# Side-chain changes in an antibody Fv designed against a PAS domain-containing protein

Target, a Geovibrionaceae PAS domain-containing protein (possibly a single domain of it): METAVQKTREEVVEAFRMMWGTYPAPVMLITYKHEIVAVNELCASYGTPLGVKCSSLGEAGSHSHCVAAEARRSGKPARKVCYVPSMDMVYDGYWIPVEGEYMIHFGNDITEHVDAERYKNLR

Starting antibody Fv: VH: QVQLQQSAAELARPGASVKMSCKASGYTFTDYKIHWVKQRPGQGLEWIGYIKPYNGDTEYNQNFKDKTTLTADKSSSTAYMQLNSLTSEDSAVYYCARGINDDILGYWGQGTLVTVSA VL: DIVLTQSPASLAVSLGQRATISCRASESSREVRMGSKNWFQQTPGQPPKLLIYGASHLQSGVPARFSGSGSGTDFSLNIHPMEEDDTAMYFCQQIVLSRQTFGGGTKLEIK

Here is the predicted structure of the unmutated complex.
């Protein structure tokens, strides 16, 4: 008789660090409740705290919860390009569900590659 | 119980060198950077740099790059800082520190006082 | 090249009243805005003690009368109610690409 074994938090964190550790933009491993469990090297170098909700980091992008919730409900990656007024930045954000009710959240600053005025009016 | 135990106070003459230690316990030494911070009497805090004990990689504040050398000994779980060509401006307390998750400095040694006098 | 300017340099507050210390970064780059905004307490003869990290999160063992707020280039520490044990130096700090920048400090005393 075989018992199904879910990955432990530690196993998920180790896989995250192996795959994303040196990615050249900030990357977070979060729970479905948006608690930050791990961060990649670049993200850590800004002193990003663990064990807090990612929404508590003072980011102006208030709709991140809705996009993360969509990814959670569908079990599929969600992507949203939005303007972040506090940084004057167009952010190409990703929320990727992974095993064990975790999600990878990252994004890229694409301001130099787009017409930022188009995004400043979006919801 | 993370602890950083620093070496005893140093009294040195101008032009000399001193080497101080920071012995770590209560965690896996190679998993975390060791940062160093200078504080002159009655003054603020000045970051010197860090070392990664795992591979010896260092990063220095440019103001200290020619003044300091950071090293680590994995077998003894000890980080070292050497100060060269001492002047009176080097008279200070020097702290070692470890991050709670690398760079948020939540654990501090008790400090090593260096006094440079003729 | 980032400078953190604390104000005031010295502050005297009556017991039970509110103390507020502010900190401002010299530039507003995205890296500076992302950097963790931290606060340290230091009593004479002791190493610095982490109070607040990530602008508003209390370190373990820090009383709830300490709070932090702010984002971007401006952040502050608030102590309410002021107690005798709070007489100390306070330093703001920021982390950018592992580099540690400290403010000049604020001496806080009981009035």
């Amino acid at each position: 008789m075989e018992t199904a074994v879910q990955k432990t938090r530690e196993e998920v964190v180790e896989a995250f660090r192996m795959m994303w550790g040196t990615y050249p933009a900030p990357v977070m491993l979060i729970t479905y409740k948006h608690e930050i469990v791990a961060v990649n090297e670049l993200c850590a170098s800004y002193g990003t705290p663990l064990g807090v909700k990612c929404s508590s980091l003072g980011e102006a992008g208030s709709h991140s919860h809705c996009v993360a919730a969509e990814a959670r409900r569908s079990g599929k990656p969600a992507r949203k390009v939005c303007y972040v007024p506090s940084m004057d930045m167009v952010y190409d954000g990703y929320w990727i569900p992974v095993e064990g009710e975790y999600m990878i959240h990252f994004g890229n600053d694409i301001t130099e590659h787009v017409d930022a005025e188009r995004y400043k009016n979006l919801r | 119980q993370v602890q950083l135990q620093q070496s005893a106070a140093e009294l040195a003459r101008p032009g000399a060198s001193v080497k101080m230690s920071c012995k770590a316990s209560g965690y896996t030494f190679t998993d975390y950077k060791i940062h160093w911070v200078k504080q002159r009497p009655g003054q603020g805090l000045e970051w010197i740099g860090y070392i990664k004990p795992y591979n010896g990689d260092t990063e220095y504040n440019q103001n200290f790059k020619d003044k300091t050398t950071l090293t680590a000994d994995k077998s003894s779980s000890t980080a070292y800082m050497q100060l060269n060509s001492l002047t009176s401006e080097d008279s200070a307390v020097y702290y070692c520190a470890r991050g709670i998750n690398d760079d948020i400095l939540g654990y501090w040694g008790q400090g090593t006082l260096v006094t440079v006098s003729a | 090249d980032i400078v953190l300017t604390q104000s005031p340099a010295s502050l005297a507050v009556s017991l039970g009243q509110r103390a507020t210390i502010s900190c401002r970064a010299s530039e507003s780059s995205r890296e500076v805005r992302m950097g963790s905004k931290n606060w340290f307490q230091q009593t004479p003869g002791q190493p610095p003690k982490l109070l607040i990290y990530g602008a508003s999160h209390l370190q373990s063992g820090v009383p709830a009368r300490f709070s932090g707020s702010g984002s971007g280039t401006d952040f502050s520490l608030n102590i309410h109610p002021m107690e005798e044990d709070d007489t100390a130096m306070y330093f703001c700090q920021q982390i950018v690409l592992s580099r540690q920048t400290f403010g000049g400090g604020t001496k806080l005393e009981i009035k």

The site comprised a helix ending at target Tyr46, the following loop through Val52, a short helix bearing Ser56, and a patch around Met87 and Asp109. The light chain supplied most starting contacts, assisted by heavy-chain CDR-H3. Numbering is sequential along each chain. All structures and binding effects described here were computed rather than observed.

## 1. Light-chain H57R and S98K

The first round replaced light-chain His57 (CDR-L2), which contacted target Val52 and hydrogen-bonded to target Ser56, and Ser98 (CDR-L3), which shared a backbone hydrogen bond with target Ser45. Computationally, this variant bound far less favorably than the incumbent, the best design so far, and was discarded. It could not be placed reliably on the target. Two long, cationic side chains may have been hard to accommodate, but their effects were not separated.

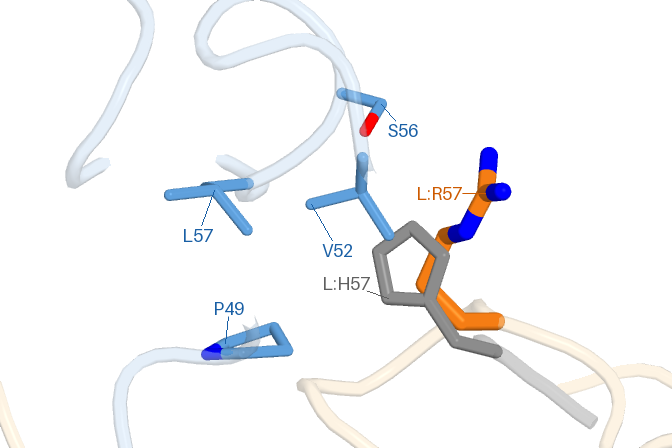
Light-chain H57R near target Pro49, Val52, Ser56 and Leu57, with the old side chain gray, the new one orange and target residues blue. Dashes in these pictures mark polar contacts in a single prediction; only those that persist from model to model count as bonds in the text.

## 2. Light-chain A55T

Light-chain Ala55 (CDR-L2), which had no persistent target contact, became threonine. The resulting complex was predicted to be about as tight as the incumbent's, and the change was not kept. Threonine also made no lasting contact, which probably explained the indifference.

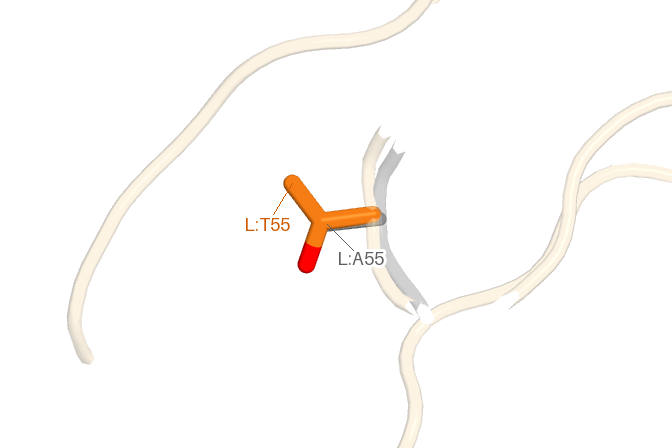
Light-chain A55T, with no target residue close enough to be drawn.

## 3. Heavy-chain N101D with light-chain H57F and S98G

Heavy-chain Asn101 (CDR-H3), which touched target Leu50 and hydrogen-bonded to the target Thr48 backbone, was replaced along with light-chain His57 and Ser98. Predicted affinity declined, and the incumbent stood. Aspartate bonded to the Leu50 backbone instead, and glycine preserved the Ser45 bond. Phenylalanine lay against target Pro49, Val52, Ser56 and Leu57 but could not hydrogen-bond to Ser56. That loss, the added charge or glycine's flexibility may have outweighed the broader packing.

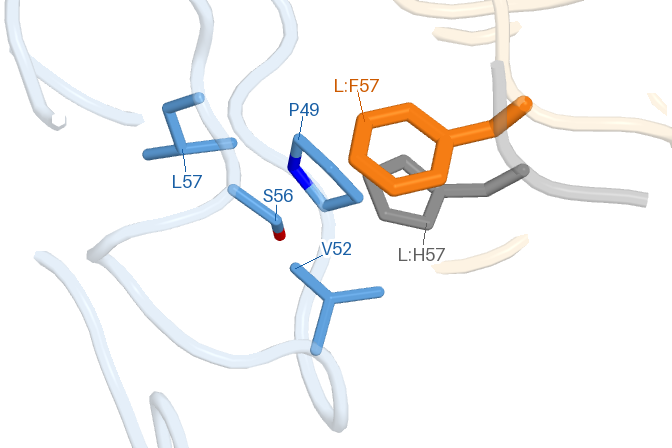
Light-chain H57F near target Pro49, Val52, Ser56 and Leu57.

## 4. Light-chain E31M and S98T

Light-chain Glu31 (CDR-L1), which rested against target Tyr46, became methionine, and Ser98 became threonine. With both present, the binder's hold was expected to loosen, so neither was retained. Methionine still touched Tyr46, while threonine kept the backbone bond to target Ser45 and added packing there. These contacts did not explain the decline.

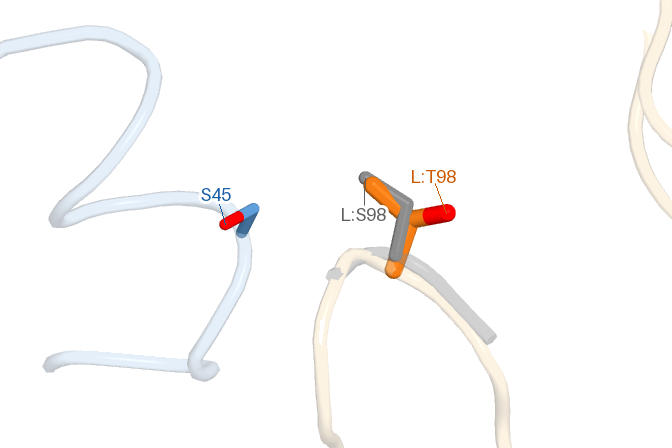
Light-chain S98T beside target Ser45.

## 5. Light-chain E31A, H57N and L97Y

This round replaced light-chain Glu31, His57 and Leu97, a CDR-L3 residue that contacted target Tyr46 and shared a backbone bond with target Ser45. The modelled interface was better than the incumbent's, and all three changes were carried forward.

Alanine still touched Tyr46, and asparagine reproduced histidine's contacts with target Val52 and Ser56. Tyrosine kept leucine's interactions and also reached target Leu42, while light-chain Ser56 gained a hydrogen bond to the backbone of target Ser56. The ring's wider coverage of the helix plausibly helped, although this round isolated no single change.

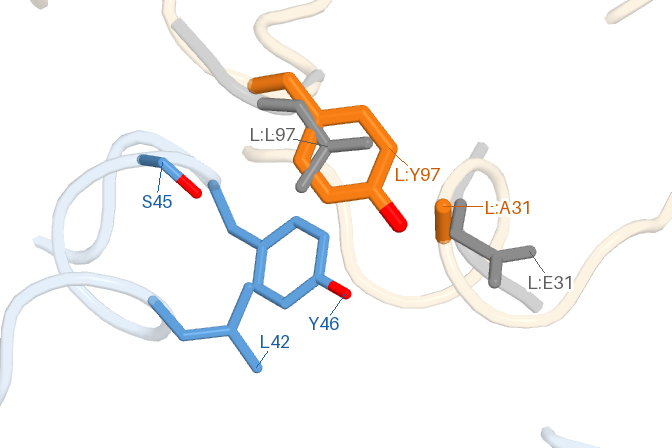
Light-chain L97Y and E31A near target Leu42, Ser45 and Tyr46.

## 6. Light-chain Y97N

Light-chain Tyr97, which covered target Leu42 and Tyr46, became asparagine. In the model, this binder bound less favorably than the incumbent and was dropped. The backbone bond to target Ser45 survived, but both packing contacts disappeared, as did that between heavy-chain Ile104 and target Gly47. A short polar side chain apparently could not replace the ring on this hydrophobic surface.

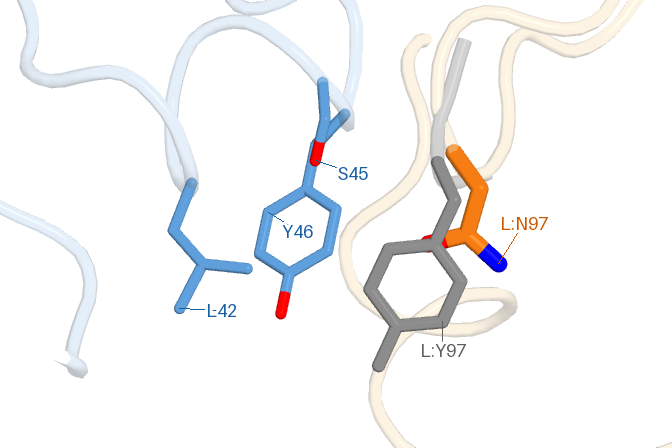
Light-chain Y97N near target Leu42, Ser45 and Tyr46.

## 7. Heavy-chain N101W and light-chain Y97D

Heavy-chain Asn101, which now touched target Leu50 and bonded to its backbone, was replaced together with light-chain Tyr97. The complex was predicted to be less tight, and the incumbent remained. Tryptophan contacted target Pro49 and Leu50 without the hydrogen bond, and light-chain Arg30 gained contact with target Met87. Aspartate kept only the Ser45 backbone bond, so lost packing at position 97 probably contributed again.

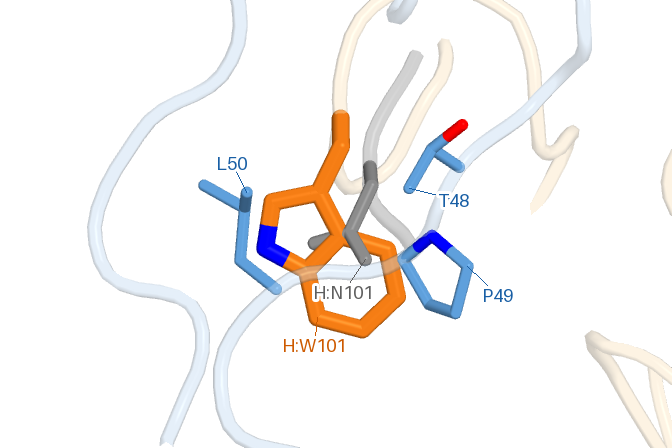
Heavy-chain N101W near target Thr48, Pro49 and Leu50.

## 8. Light-chain M34Y

Light-chain Met34 (CDR-L1), which lay against target Pro26, Tyr46 and Met87, became tyrosine. Predicted affinity improved, and the variant became the incumbent. Tyrosine touched the same three residues, while heavy-chain Ile104 lost contact with target Gly47. The gain therefore seemed to reflect fit: a broad, rigid ring may have filled this nonpolar pocket better than flexible methionine.

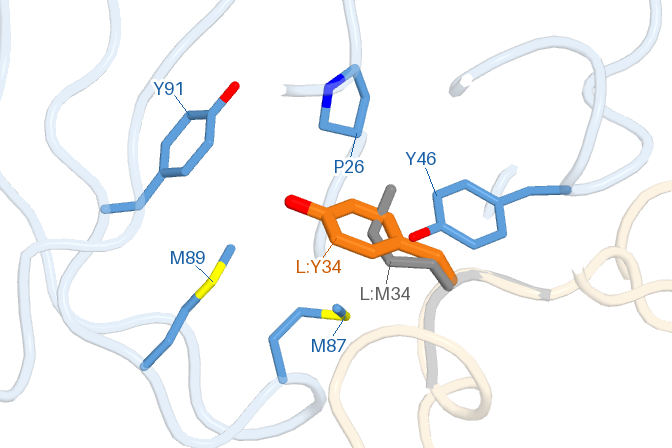
Light-chain M34Y among target Pro26, Tyr46, Met87, Met89 and Tyr91.

## 9. Heavy-chain I104T with light-chain A31F and Y34M

The substitutions affected heavy-chain Ile104, which touched target Pro49, light-chain Ala31, which touched target Tyr46, and Tyr34 in its pocket. With all three present, the hold was expected to loosen greatly, and they were rejected.

Threonine exchanged Pro49 packing for a hydrogen bond to the target Gly47 backbone. Phenylalanine still contacted Tyr46, but methionine missed target Met87. New contacts from light-chain Arg33 to the Met87 backbone and light-chain Ser71 to target Gly58 apparently did not offset the lost hydrophobic packing.

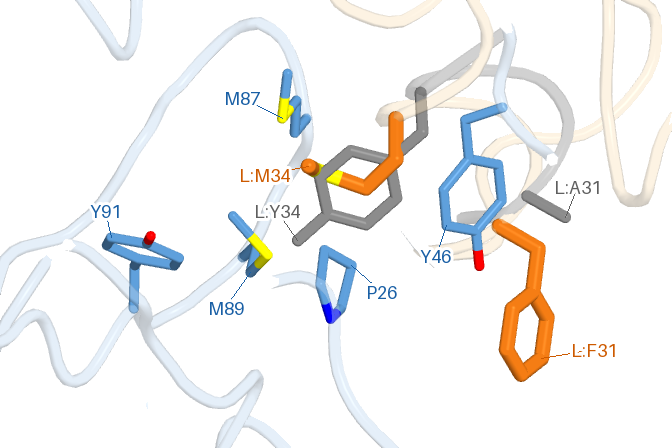
Light-chain Y34M and A31F near target Pro26, Tyr46, Met87, Met89 and Tyr91.

## 10. Light-chain G35N, I95V and Y97R

Light-chain Gly35 (CDR-L1) grazed target Tyr46, Ile95 (CDR-L3) contacted target Tyr46 and Gly47, and Tyr97 covered the helix. With all three replaced, the modelled interface was far worse, and the incumbent stood. Asparagine and valine kept their predecessors' contacts, while arginine retained Ser45 and Tyr46 but lost target Leu42. That loss may have mattered, as might removing a glycine that allowed the loop to turn tightly.

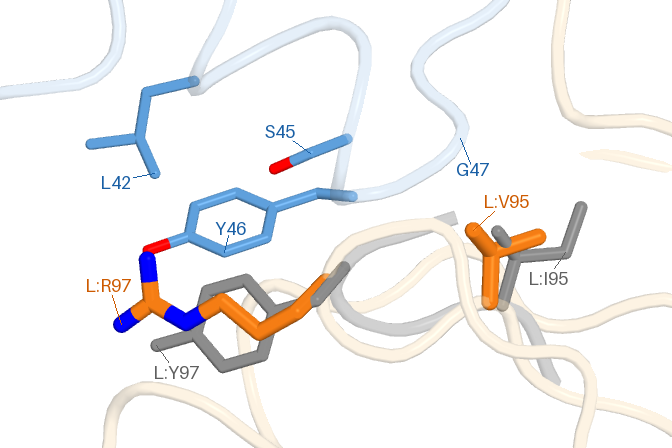
Light-chain Y97R and I95V near target Leu42, Ser45, Tyr46 and Gly47.

## 11. Light-chain R33S and V96F

Light-chain Arg33 (CDR-L1), which touched target Met87 and bonded to the target Ser86 backbone, became serine. Light-chain Val96 (CDR-L3), by now only brushing target Ser45, became phenylalanine. Computationally, the variant bound more favorably than the incumbent and replaced it.

Serine kept only the Met87 contact, and phenylalanine settled against target Tyr46, which light-chain Ala31 no longer touched. Light-chain Arg30 gained contact with target Thr111 and a salt bridge to Glu112, and light-chain Ala55 reached target Leu57. Aromatic packing and the extra charge pair plausibly outweighed the lost hydrogen bond, though neither change was tested alone.

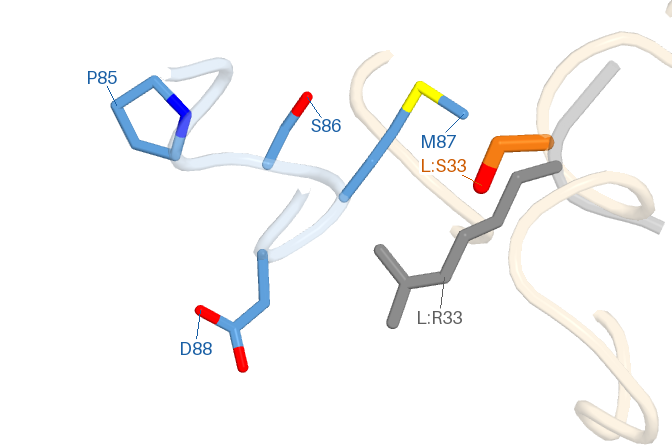
Light-chain R33S near target Pro85, Ser86, Met87 and Asp88.

## 12. Heavy-chain D103S with light-chain Y34K and N57H

Heavy-chain Asp103 (CDR-H3), marginally in contact with target Ala44, was replaced along with light-chain Tyr34 in the pocket and Asn57 beside target Val52 and Ser56. The complex was predicted to be far less tight, and the changes were discarded. No dependable binding geometry emerged. Lysine's charge in the nonpolar pocket was a plausible but unisolated cause, since the starting design had accommodated histidine at position 57.

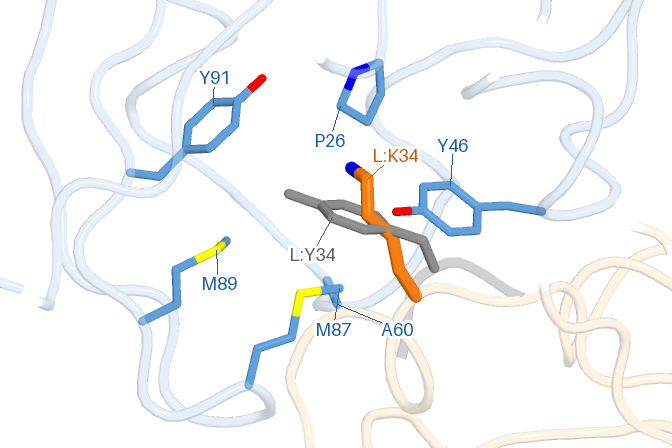
Light-chain Y34K near target Pro26, Tyr46, Ala60, Met87, Met89 and Tyr91.

## 13. Light-chain G35T, S36Q and Y97D

Light-chain Gly35 and Tyr97 were changed with Ser36 (CDR-L1), which hydrogen-bonded to the backbones of target Tyr46 and Gly47 and nestled against the latter. Predicted affinity fell steeply, and the incumbent remained. Threonine only skimmed Tyr46. Glutamine reached target Leu57 but lost the Gly47 hydrogen bond, while aspartate again gave up Leu42 and Tyr46. Both losses probably contributed.

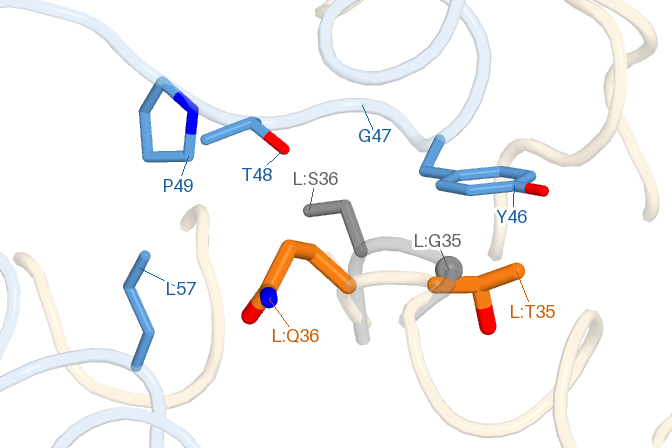
Light-chain S36Q and G35T near target Tyr46, Gly47, Thr48, Pro49 and Leu57.

## 14. Light-chain S33A

Light-chain Ser33, which touched target Met87, became alanine. The hold was expected to stay about the same, and serine was retained. Alanine made the same contact, suggesting that the hydroxyl contributed little.

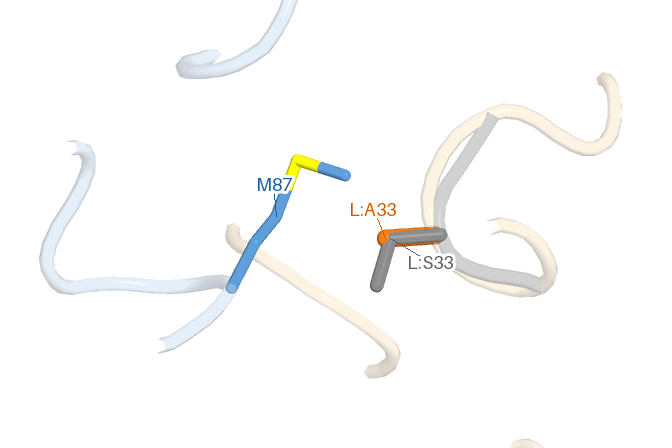
Light-chain S33A beside target Met87.

## 15. Light-chain Y53N, S56V and F96W

The changes affected light-chain framework Tyr53, which covered target Pro49 and Val52, light-chain Ser56, bonded to the target Ser56 backbone, and Phe96, against target Tyr46. The modelled interface was far worse, and none was kept.

Asparagine lost Val52, valine traded the hydrogen bond for packing, and tryptophan only grazed target Ser45 and Tyr46. Light-chain Arg30, Ala55 and Ser71 also lost their interactions with target Glu112, Leu57 and Glu59, respectively. The decline probably reflected these combined losses.

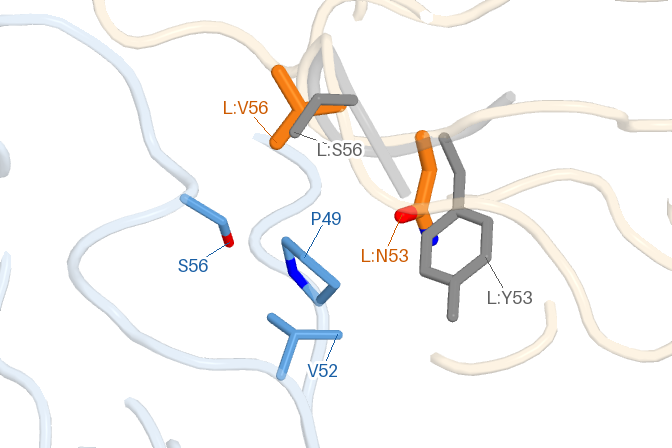
Light-chain Y53N and S56V near target Pro49, Val52 and Ser56.

## Best design and target preferences

The best design came from round 11 and carried light-chain E31A, R33S, M34Y, H57N, V96F and L97Y. It was predicted to bind far better than the starting Fv, with a confidently modelled interface.

Final sequence: VH: QVQLQQSAAELARPGASVKMSCKASGYTFTDYKIHWVKQRPGQGLEWIGYIKPYNGDTEYNQNFKDKTTLTADKSSSTAYMQLNSLTSEDSAVYYCARGINDDILGYWGQGTLVTVSA VL: DIVLTQSPASLAVSLGQRATISCRASESSRAVSYGSKNWFQQTPGQPPKLLIYGASNLQSGVPARFSGSGSGTDFSLNIHPMEEDDTAMYFCQQIFYSRQTFGGGTKLEIK

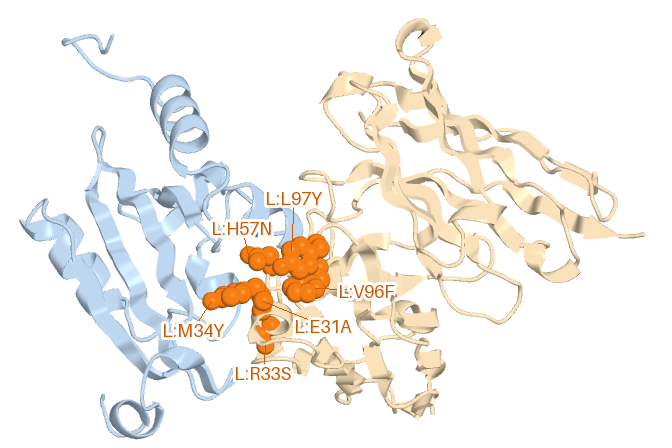
The final complex, with the target pale blue, the binder pale orange and side chains that differ from the start as orange spheres.

The predictions favored aromatic side chains around target Tyr46: light-chain Tyr34 toward target Pro26 and Met87, Tyr97 toward target Leu42, and, less certainly, Phe96. Light-chain Ile95 completed this cluster, while light-chain Tyr53 and heavy-chain Ile104 covered target Pro49.

The favored polar contacts came from compact residues: light-chain Ser36 against the target Tyr46 and Gly47 backbone, Ser98 against target Ser45, and Ser56 and Asn57 against target Ser56. Light-chain Arg30 paired with the acidic target Asp109 and Glu112, and either serine or alanine sufficed at light-chain position 33.

The predictions argued against asparagine or charged residues at light-chain position 97. With less certainty, because the changes came in combinations, they also disfavored lysine at light-chain position 34, bulky residues at 36 or 57, and replacing light-chain Gly35, light-chain Ser98 or heavy-chain Asn101.